# A minibinder against an NlpC/P60 domain-containing protein

Target, an NlpC/P60 domain-containing protein from Alphaproteobacteria: MNDIADTEWALAQRVVSEALEWVGTPYRHQASRKGVGCDCLGLMRGVWRDLYGAEPEDPGPYSADWTETTGEDRLLQAARRHCREVDIAGLAQGHLILLRWRPHLPAKHVGIMTAGCAFVHAYQGMEVTVSALVPQWRRRIAGVFAFPPLPAA

Starting binder: QKFSISIILKKMKSGGYLLILILSNDDVSISKYLRGSREEALKILKSVDESKLNDDEKEQRRSIIEELESQ

A model of the two together, with the target as the first chain:
């Protein structure tokens, strides 16, 4: 119990710490450069690079609206490939959350949970910011995911 | 409508601090962040009108001030 709980806590703290380093990054479509520009996916990709040294997969050089033409929930599918899905009842700091703007649409927004039931995200028209997970945001959650273990030291 | 206040303090890798103030109620979340020195973060935290905070918020603010002053 101690080693597993300590590892999960350490992972959560590391995820939160890396995500908060991005606060204030200007919004820029398809970008992923800390302090320079990112969109919501770019934030997640950047934090992933900070944690693991690589990105989880290459989304392709031109895919801005990658779910647009098919209606396929590609963001959820990618999260399921690379992360452990967690029941929303187990939502905790350090979790990746995926959100949909409307119930019938694919998930298109990404956030990273911090302490205090809040999350870091990049929202068009704003810099990377932290928002409280108020009911309007909470009901948009399409999936909750734990980041994979950090590489061994 | 009454807002809850939440405060996040992070020591940045580049040095200095990130201070985030989050105001929220059931409908909305509004946040502001400040990047600055330990002294700048302290100045802002000490400028908060305590009469507008509940007991938990007062304790949160005090604890963060103590952390910064211990640096």
């Amino acid at each position: 119990m101690n080693d597993i709980a300590d590892t999960e806590w350490a992972l959560a703290q590391r995820v939160v710490s890396e995500a908060l380093e991005w606060v204030g990054t200007p919004y820029r479509h398809q970008a992923s450069r800390k302090g320079v520009g990112c969109d919501c996916l770019g934030l997640m990709r950047g934090v992933w690079r900070d944690l693991y040294g690589a990105e989880p997969e290459d989304p392709g050089p031109y895919s801005a609206d990658w779910t647009e033409t098919t209606g396929e929930d590609r963001l959820l599918q990618a999260a399921r490939r690379h992360c452990r899905e967690v029941d929303i009842a187990g939502l905790a700091q350090g979790h990746l959350i995926l959100l949909r703007w409307r119930p019938h649409l694919p998930a298109k927004h990404v956030g990273i949970m911090t302490a205090g039931c809040a999350f870091v995200h990049a929202y068009q028209g704003m810099e990377v910011t932290v928002s409280a997970l108020v009911p309007q945001w909470r009901r948009r959650i399409a999936g909750v995911f734990a980041f994979p273990p950090l590489p061994a030291a | 409508q009454k807002f809850s206040i939440s405060i996040i303090l992070k020591k940045m890798k580049s040095g200095g601090y990130l201070l985030i103030l989050i105001l929220s109620n059931d409908d909305v979340s509004i946040s502001k962040y400040l990047r600055g020195s330990r002294e700048e973060a302290l100045k802002i935290l000490k400028s908060v009108d305590e009469s507008k905070l509940n007991d938990d918020e007062k304790e949160q603010r005090r604890s963060i001030i103590e952390e910064l002053e211990s640096q």

All structures were modelled, and every verdict on binding is a prediction from those models rather than a measurement.

1. Once L18F, D27A and Y33I were introduced, predicted binding weakened sharply. Binder Leu18 had rested against target Leu20 and Val23, while binder Tyr33 covered Val23 and Gly24 and hydrogen-bonded to Glu127. Isoleucine cannot make that bond, but the mutant could not be placed reliably, so the cause stayed uncertain. The starting design remained the template, the best design so far and the basis for further edits.

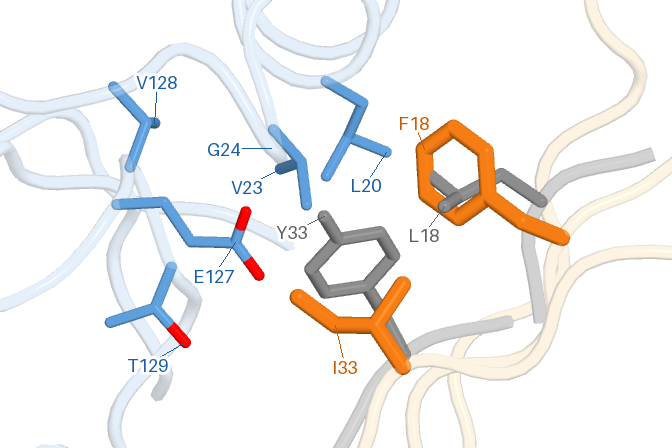
Y33I and L18F, with old side chains gray, new ones orange, and target residues including Leu20, Val23 and Glu127 blue. Throughout, dashed lines are the polar contacts of just the one model drawn; the description keeps to bonds found in a majority of the models.

2. K10R, I22Y, S29D and Y33K severely compromised predicted affinity, leaving no trustworthy pose. In the template, binder Lys10 formed a salt bridge with target Glu21, and binder Ile22 lay on target Val130 and Ala132. Tyrosine may have been too large for that nonpolar patch, though any of the edits could have contributed.

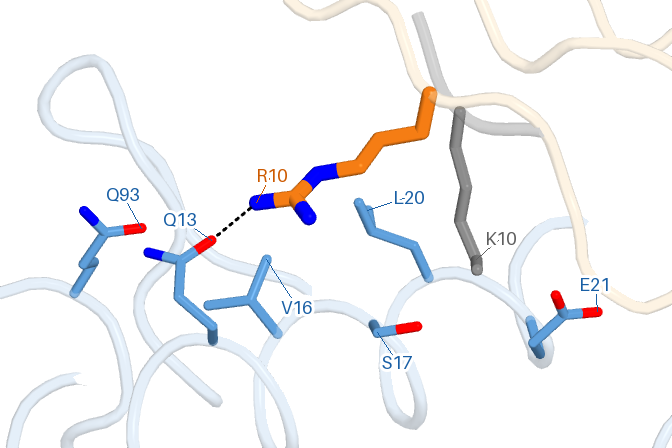
K10R near target Ser17, Leu20 and Glu21.

3. For the binder carrying I8Y, D27E, S29D and R35T, modelled association was strongly disfavored relative to the template. Binder Ser29 had hydrogen-bonded to the target backbone at Ala132, and binder Arg35 at Glu21 and Val23. Threonine probably lacked arginine's reach, but there was no dependable complex to check.

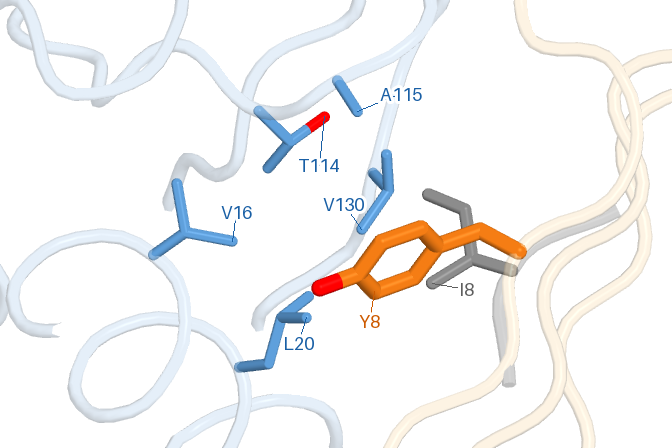
I8Y laid onto the template's pose, near target Leu20, Thr114 and Val130.

4. The strand edits I8Y, M12E, S31Y and Y33H greatly weakened predicted binding, and the binder's position was again unresolved. Its Ser31 had hydrogen-bonded to target Thr129 and the Val130 backbone, a close approach that tyrosine might obstruct. M12E may also have brought a repelling charge toward target Glu21.

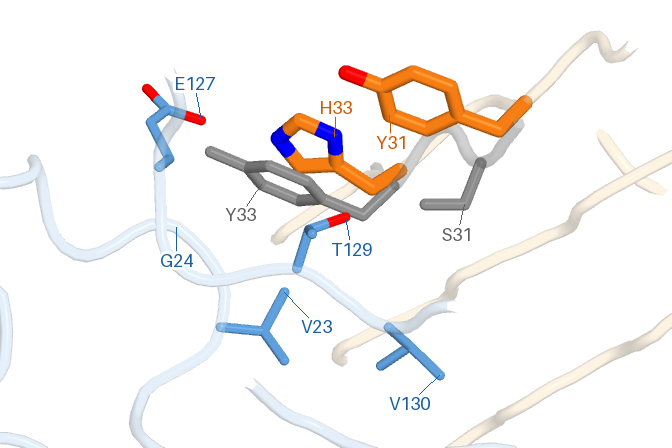
S31Y and Y33H laid onto the template's pose, near target Val23, Glu127, Thr129 and Val130.

5. The K10F, D26Y and V28I mutant, set against the template, was predicted to be a much weaker binder. Its Phe10 still touched target Ser17, Leu20 and Glu21, but lacked lysine's hydrogen bonds to Ser17 and salt bridge to Glu21. Binder Tyr26 picked up target Pro135, apparently too little to make up for the lost polar contacts.

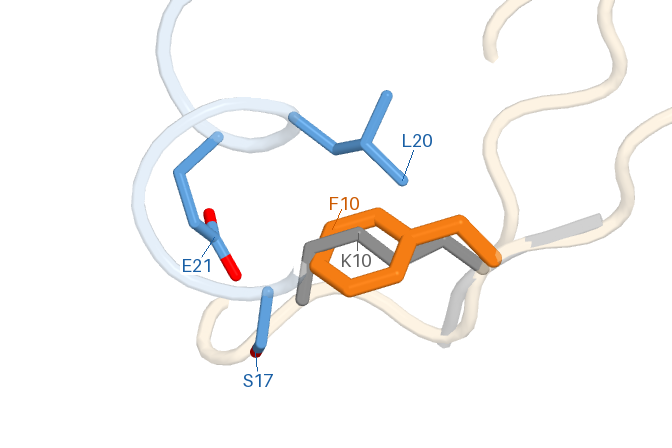
K10F against target Ser17, Leu20 and Glu21.

6. The short version for I8T, D27A, V28S and S29T: binding was expected to be worse. Binder Thr29 kept the hydrogen bond to the target's Ala132 backbone and also reached Val134. The losses lay elsewhere: binder Leu18 left target Leu20, and binder Tyr33 exchanged target Gly24 and Glu127 for Thr129, suggesting a less favorably seated sheet.

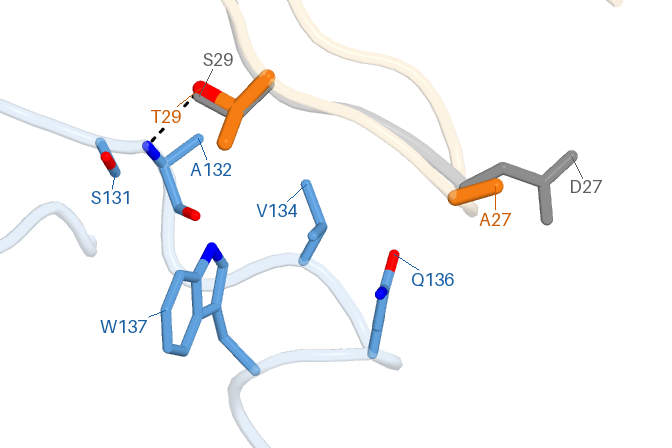
S29T and D27A near target Ala132, Val134 and Gln136.

7. Once M12L, D26G, V28Y and R35K were introduced, the predicted interaction stayed about the same. Binder Asp27 now hydrogen-bonded to the backbone of target Gln136 and formed a salt bridge with Arg139, perhaps because the neighboring glycine freed the loop. Reduced contact with target Glu21 from binder positions 12 and 35 may have offset that gain. The template was kept.

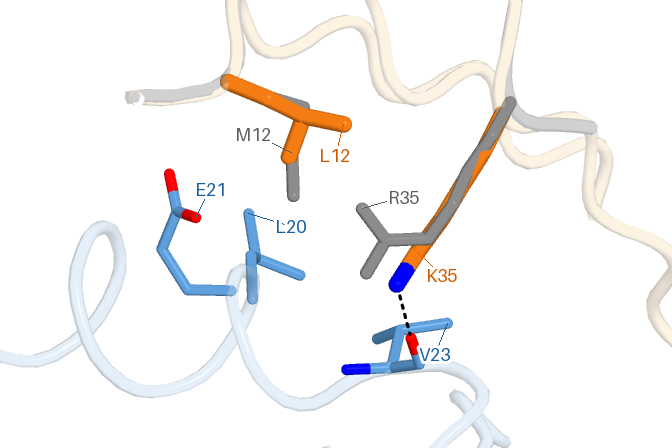
R35K and M12L near target Leu20, Glu21 and Val23.

8. I8Q, K13E and D27N lowered predicted affinity. Binder Lys13 had paired with target Glu18, whereas glutamate faced like charges on both Glu18 and Glu21. Binder Lys10 lost its salt bridge too. Repulsion from this acidic helix was a plausible cause, outweighing new hydrogen bonds such as that from binder Gln8 to the target's Ala115 backbone.

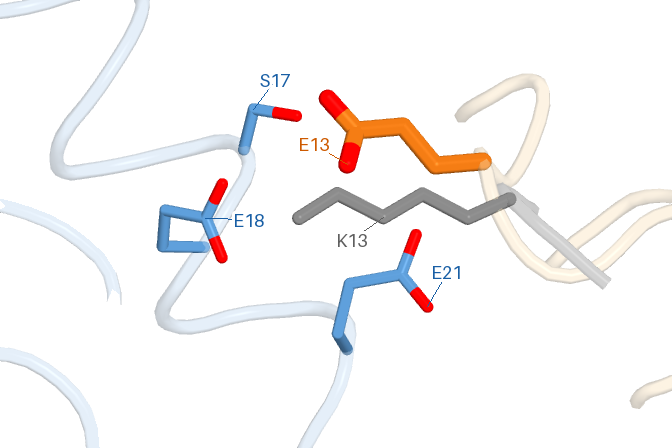
K13E beside target Ser17, Glu18 and Glu21.

9. For the binder carrying K10H, D26G and R35K, modelled association was favored over the template. Its His10 lay against target Ser17 and Leu20 and hydrogen-bonded to Glu21, offering a ring with the polarity phenylalanine lacked. Binder Lys35 retained a hydrogen bond to the target's Val23 backbone. As in mutant 7, which shared D26G and R35K, binder Asp27 engaged target Gln136 and Arg139. No edit was isolated, and all three passed into the new template.

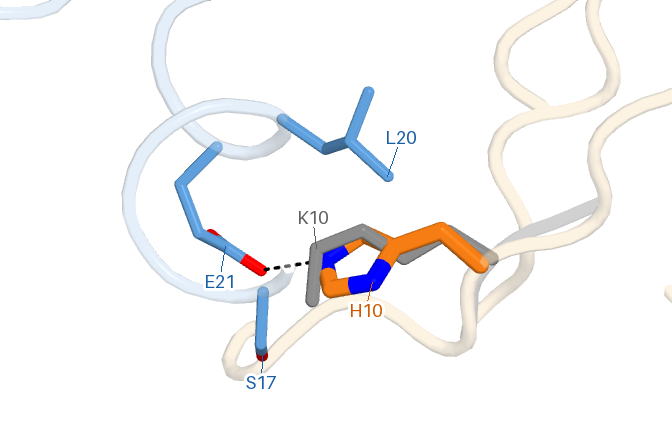
K10H against target Ser17, Leu20 and Glu21.

10. The strand edits S24W, S29L and K35W greatly weakened predicted binding. Binder Leu29 and Trp35 still touched target Ala132 and Val23, respectively, but no longer hydrogen-bonded to their backbones, and binder Trp24 found no lasting partner. Binder Asp27 also lost contacts with target Gln136. Nonpolar bulk seemed a poor substitute for these polar interactions.

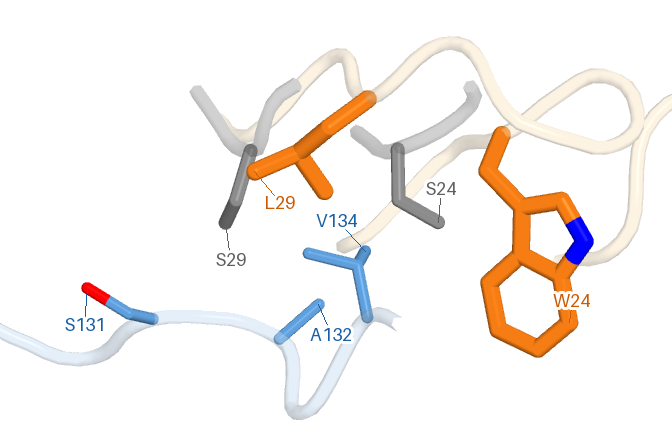
S29L and S24W with target Ser131, Ala132 and Val134.

11. The L18I, I20V and V28P mutant was computed to be a far weaker binder than the template. Its Ile18 kept target Val23 but lost Leu20, while its Val20 still met target Val130. Binder Pro28 touched target Val134, yet its rigid ring may have distorted the adjacent loop, since binder Asp27 lost contacts with target Gln136 and Arg139.

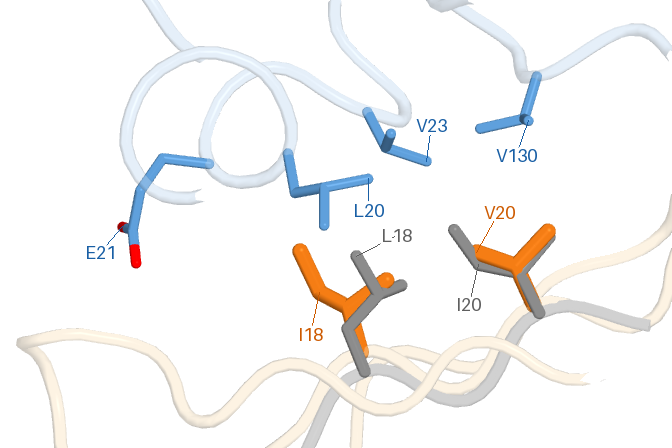
L18I and I20V near target Leu20, Val23 and Val130.

12. The short version for K13M, V28A and S29D: much worse predicted binding. Binder Met13 preserved the backbone hydrogen bond to target Glu21 but, being neutral, gave up the salt bridge to Glu18. Binder Asp29 still bonded to target Ala132, while binder Asp27 lost its pairing with target Arg139. Losing charge pairs at opposite ends of the interface probably mattered.

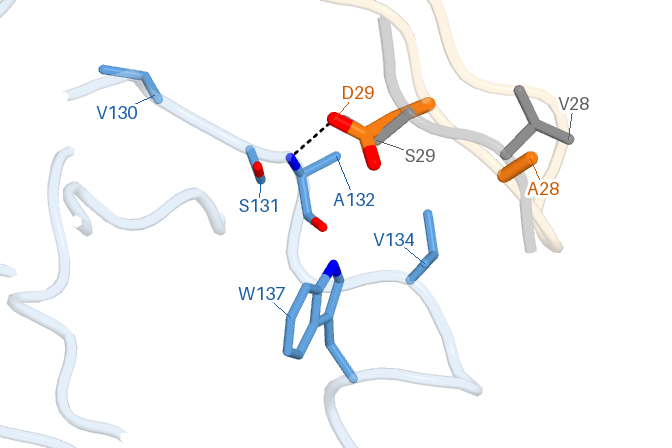
S29D and V28A near target Ser131, Ala132 and Val134.

13. Once K11N, I22P and S29D were introduced, the modelled interaction weakened drastically. The binder shifted, its Pro22 leaving target Val130 and Ala132 and its Asp29 only grazing Ser131. Binder Asp27 also lost its bonds to target Gln136 and Arg139. Proline lacks a backbone amide hydrogen and may have disrupted the second strand.

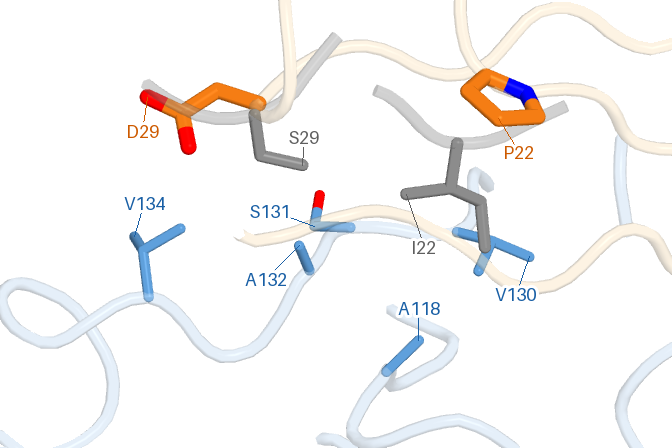
S29D and I22P with target Val130, Ser131 and Ala132.

14. L18M, I22L, S29D and S31L heavily compromised predicted affinity. Binder Leu31 made nonpolar contact with target Val130 and Ala132 in place of serine's hydrogen bonds. Binder Leu22 moved to target Cys117, binder Asp29 to Val134, and binder Met18 lost Leu20. The sheet appeared to have slipped along the target's strand.

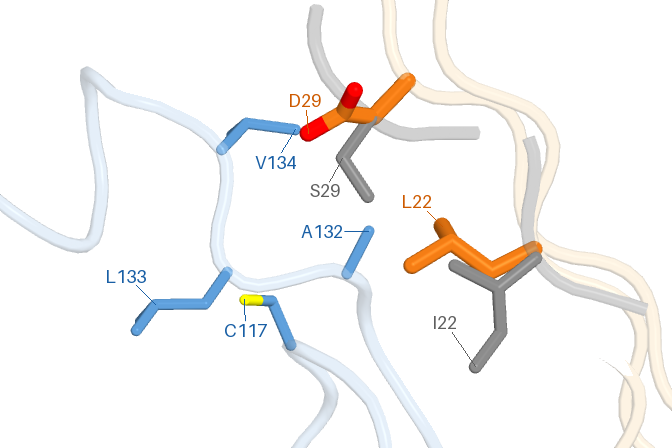
I22L and S29D near target Cys117, Ala132 and Val134, with the old binder laid onto the new pose.

15. For the binder carrying I22V, G26A and S31L, predicted association was strongly disfavored. Its Leu31 again replaced hydrogen bonding with packing, and its Val22 merely brushed target Gly116 and Ala118. Binder Asp27 came away from target Gln136, possibly because alanine restricted the loop or because leucine displaced the sheet.

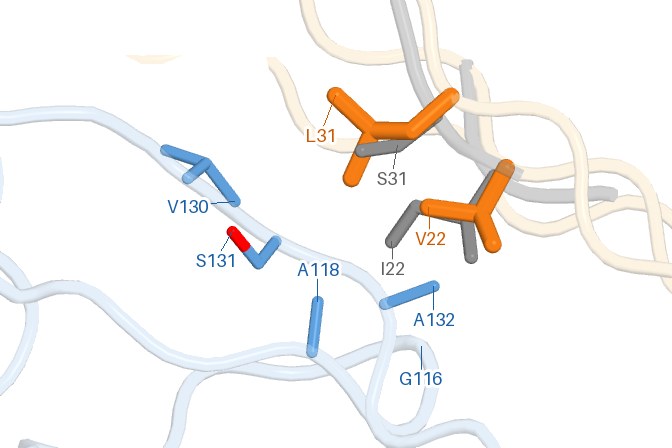
S31L and I22V near target Gly116, Ala118, Val130 and Ala132, with the old binder laid onto the new pose.

16. The strand and helix edits S6L, I22V, V28Y and I44R strengthened predicted binding, and all were kept. Binder Leu6 settled onto target Gly116, which serine had only skimmed. With binder Ser31 intact, Val22 fitted against target Val130, Ser131 and Ala132, so I22V was tolerated in this setting. Binder Tyr28 hardly reached the target, and the helix residue Arg44 made no steady contact. Closer packing plausibly helped, although the credit could not be divided.

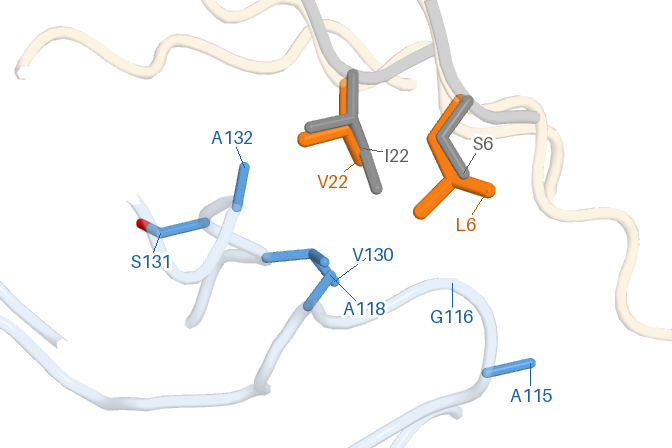
I22V and S6L near target Gly116, Val130, Ser131 and Ala132.

Mutant 16 was the best overall, predicted to bind far better than the start. It carried S6L, K10H, I22V, D26G, V28Y, R35K and I44R.

Final binder: QKFSILIILHKMKSGGYLLILVLSNGDYSISKYLKGSREEALKRLKSVDESKLNDDEKEQRRSIIEELESQ

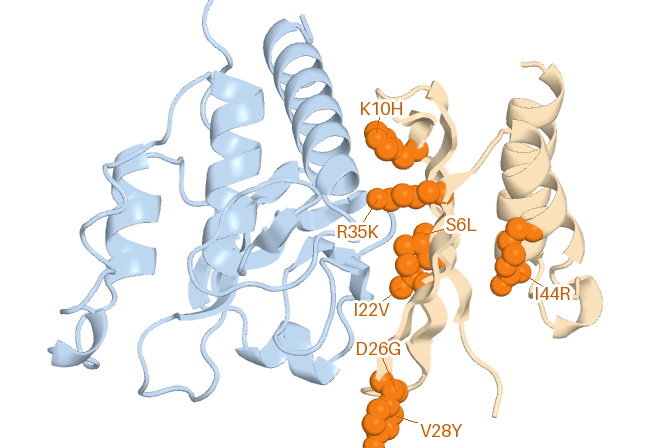
The final complex, with the target pale blue, the binder pale orange and side chains changed from the start as orange spheres.

The predictions favored a binder sheet with a modestly sized nonpolar center: Ile8 and Leu18 on target Leu20, Ile20 and Val22 on target Val130, and Leu6 on target Gly116. Beside it they favored hydrogen-bonding side chains, with the binder's small Ser29 and Ser31 along the target strand from Thr129 to Ala132, its Tyr33 reaching Glu127, and its Lys35 meeting the Val23 backbone.

Facing the target's acidic Glu18 and Glu21, the preferred binder had lysine at position 13 and, at position 10, a residue such as histidine that could both pack and hydrogen-bond. At the other end, binder Asp27, preceded by glycine, engaged target Gln136 and Arg139.

Changes to avoid in the binder included removing the positive charge at 13, phenylalanine at 10, bulk at 31, proline at 22 or 28, and replacing Leu18, Asp27, Ser29 or Tyr33. Each was tried only alongside other edits, so these remain inferences from the predictions.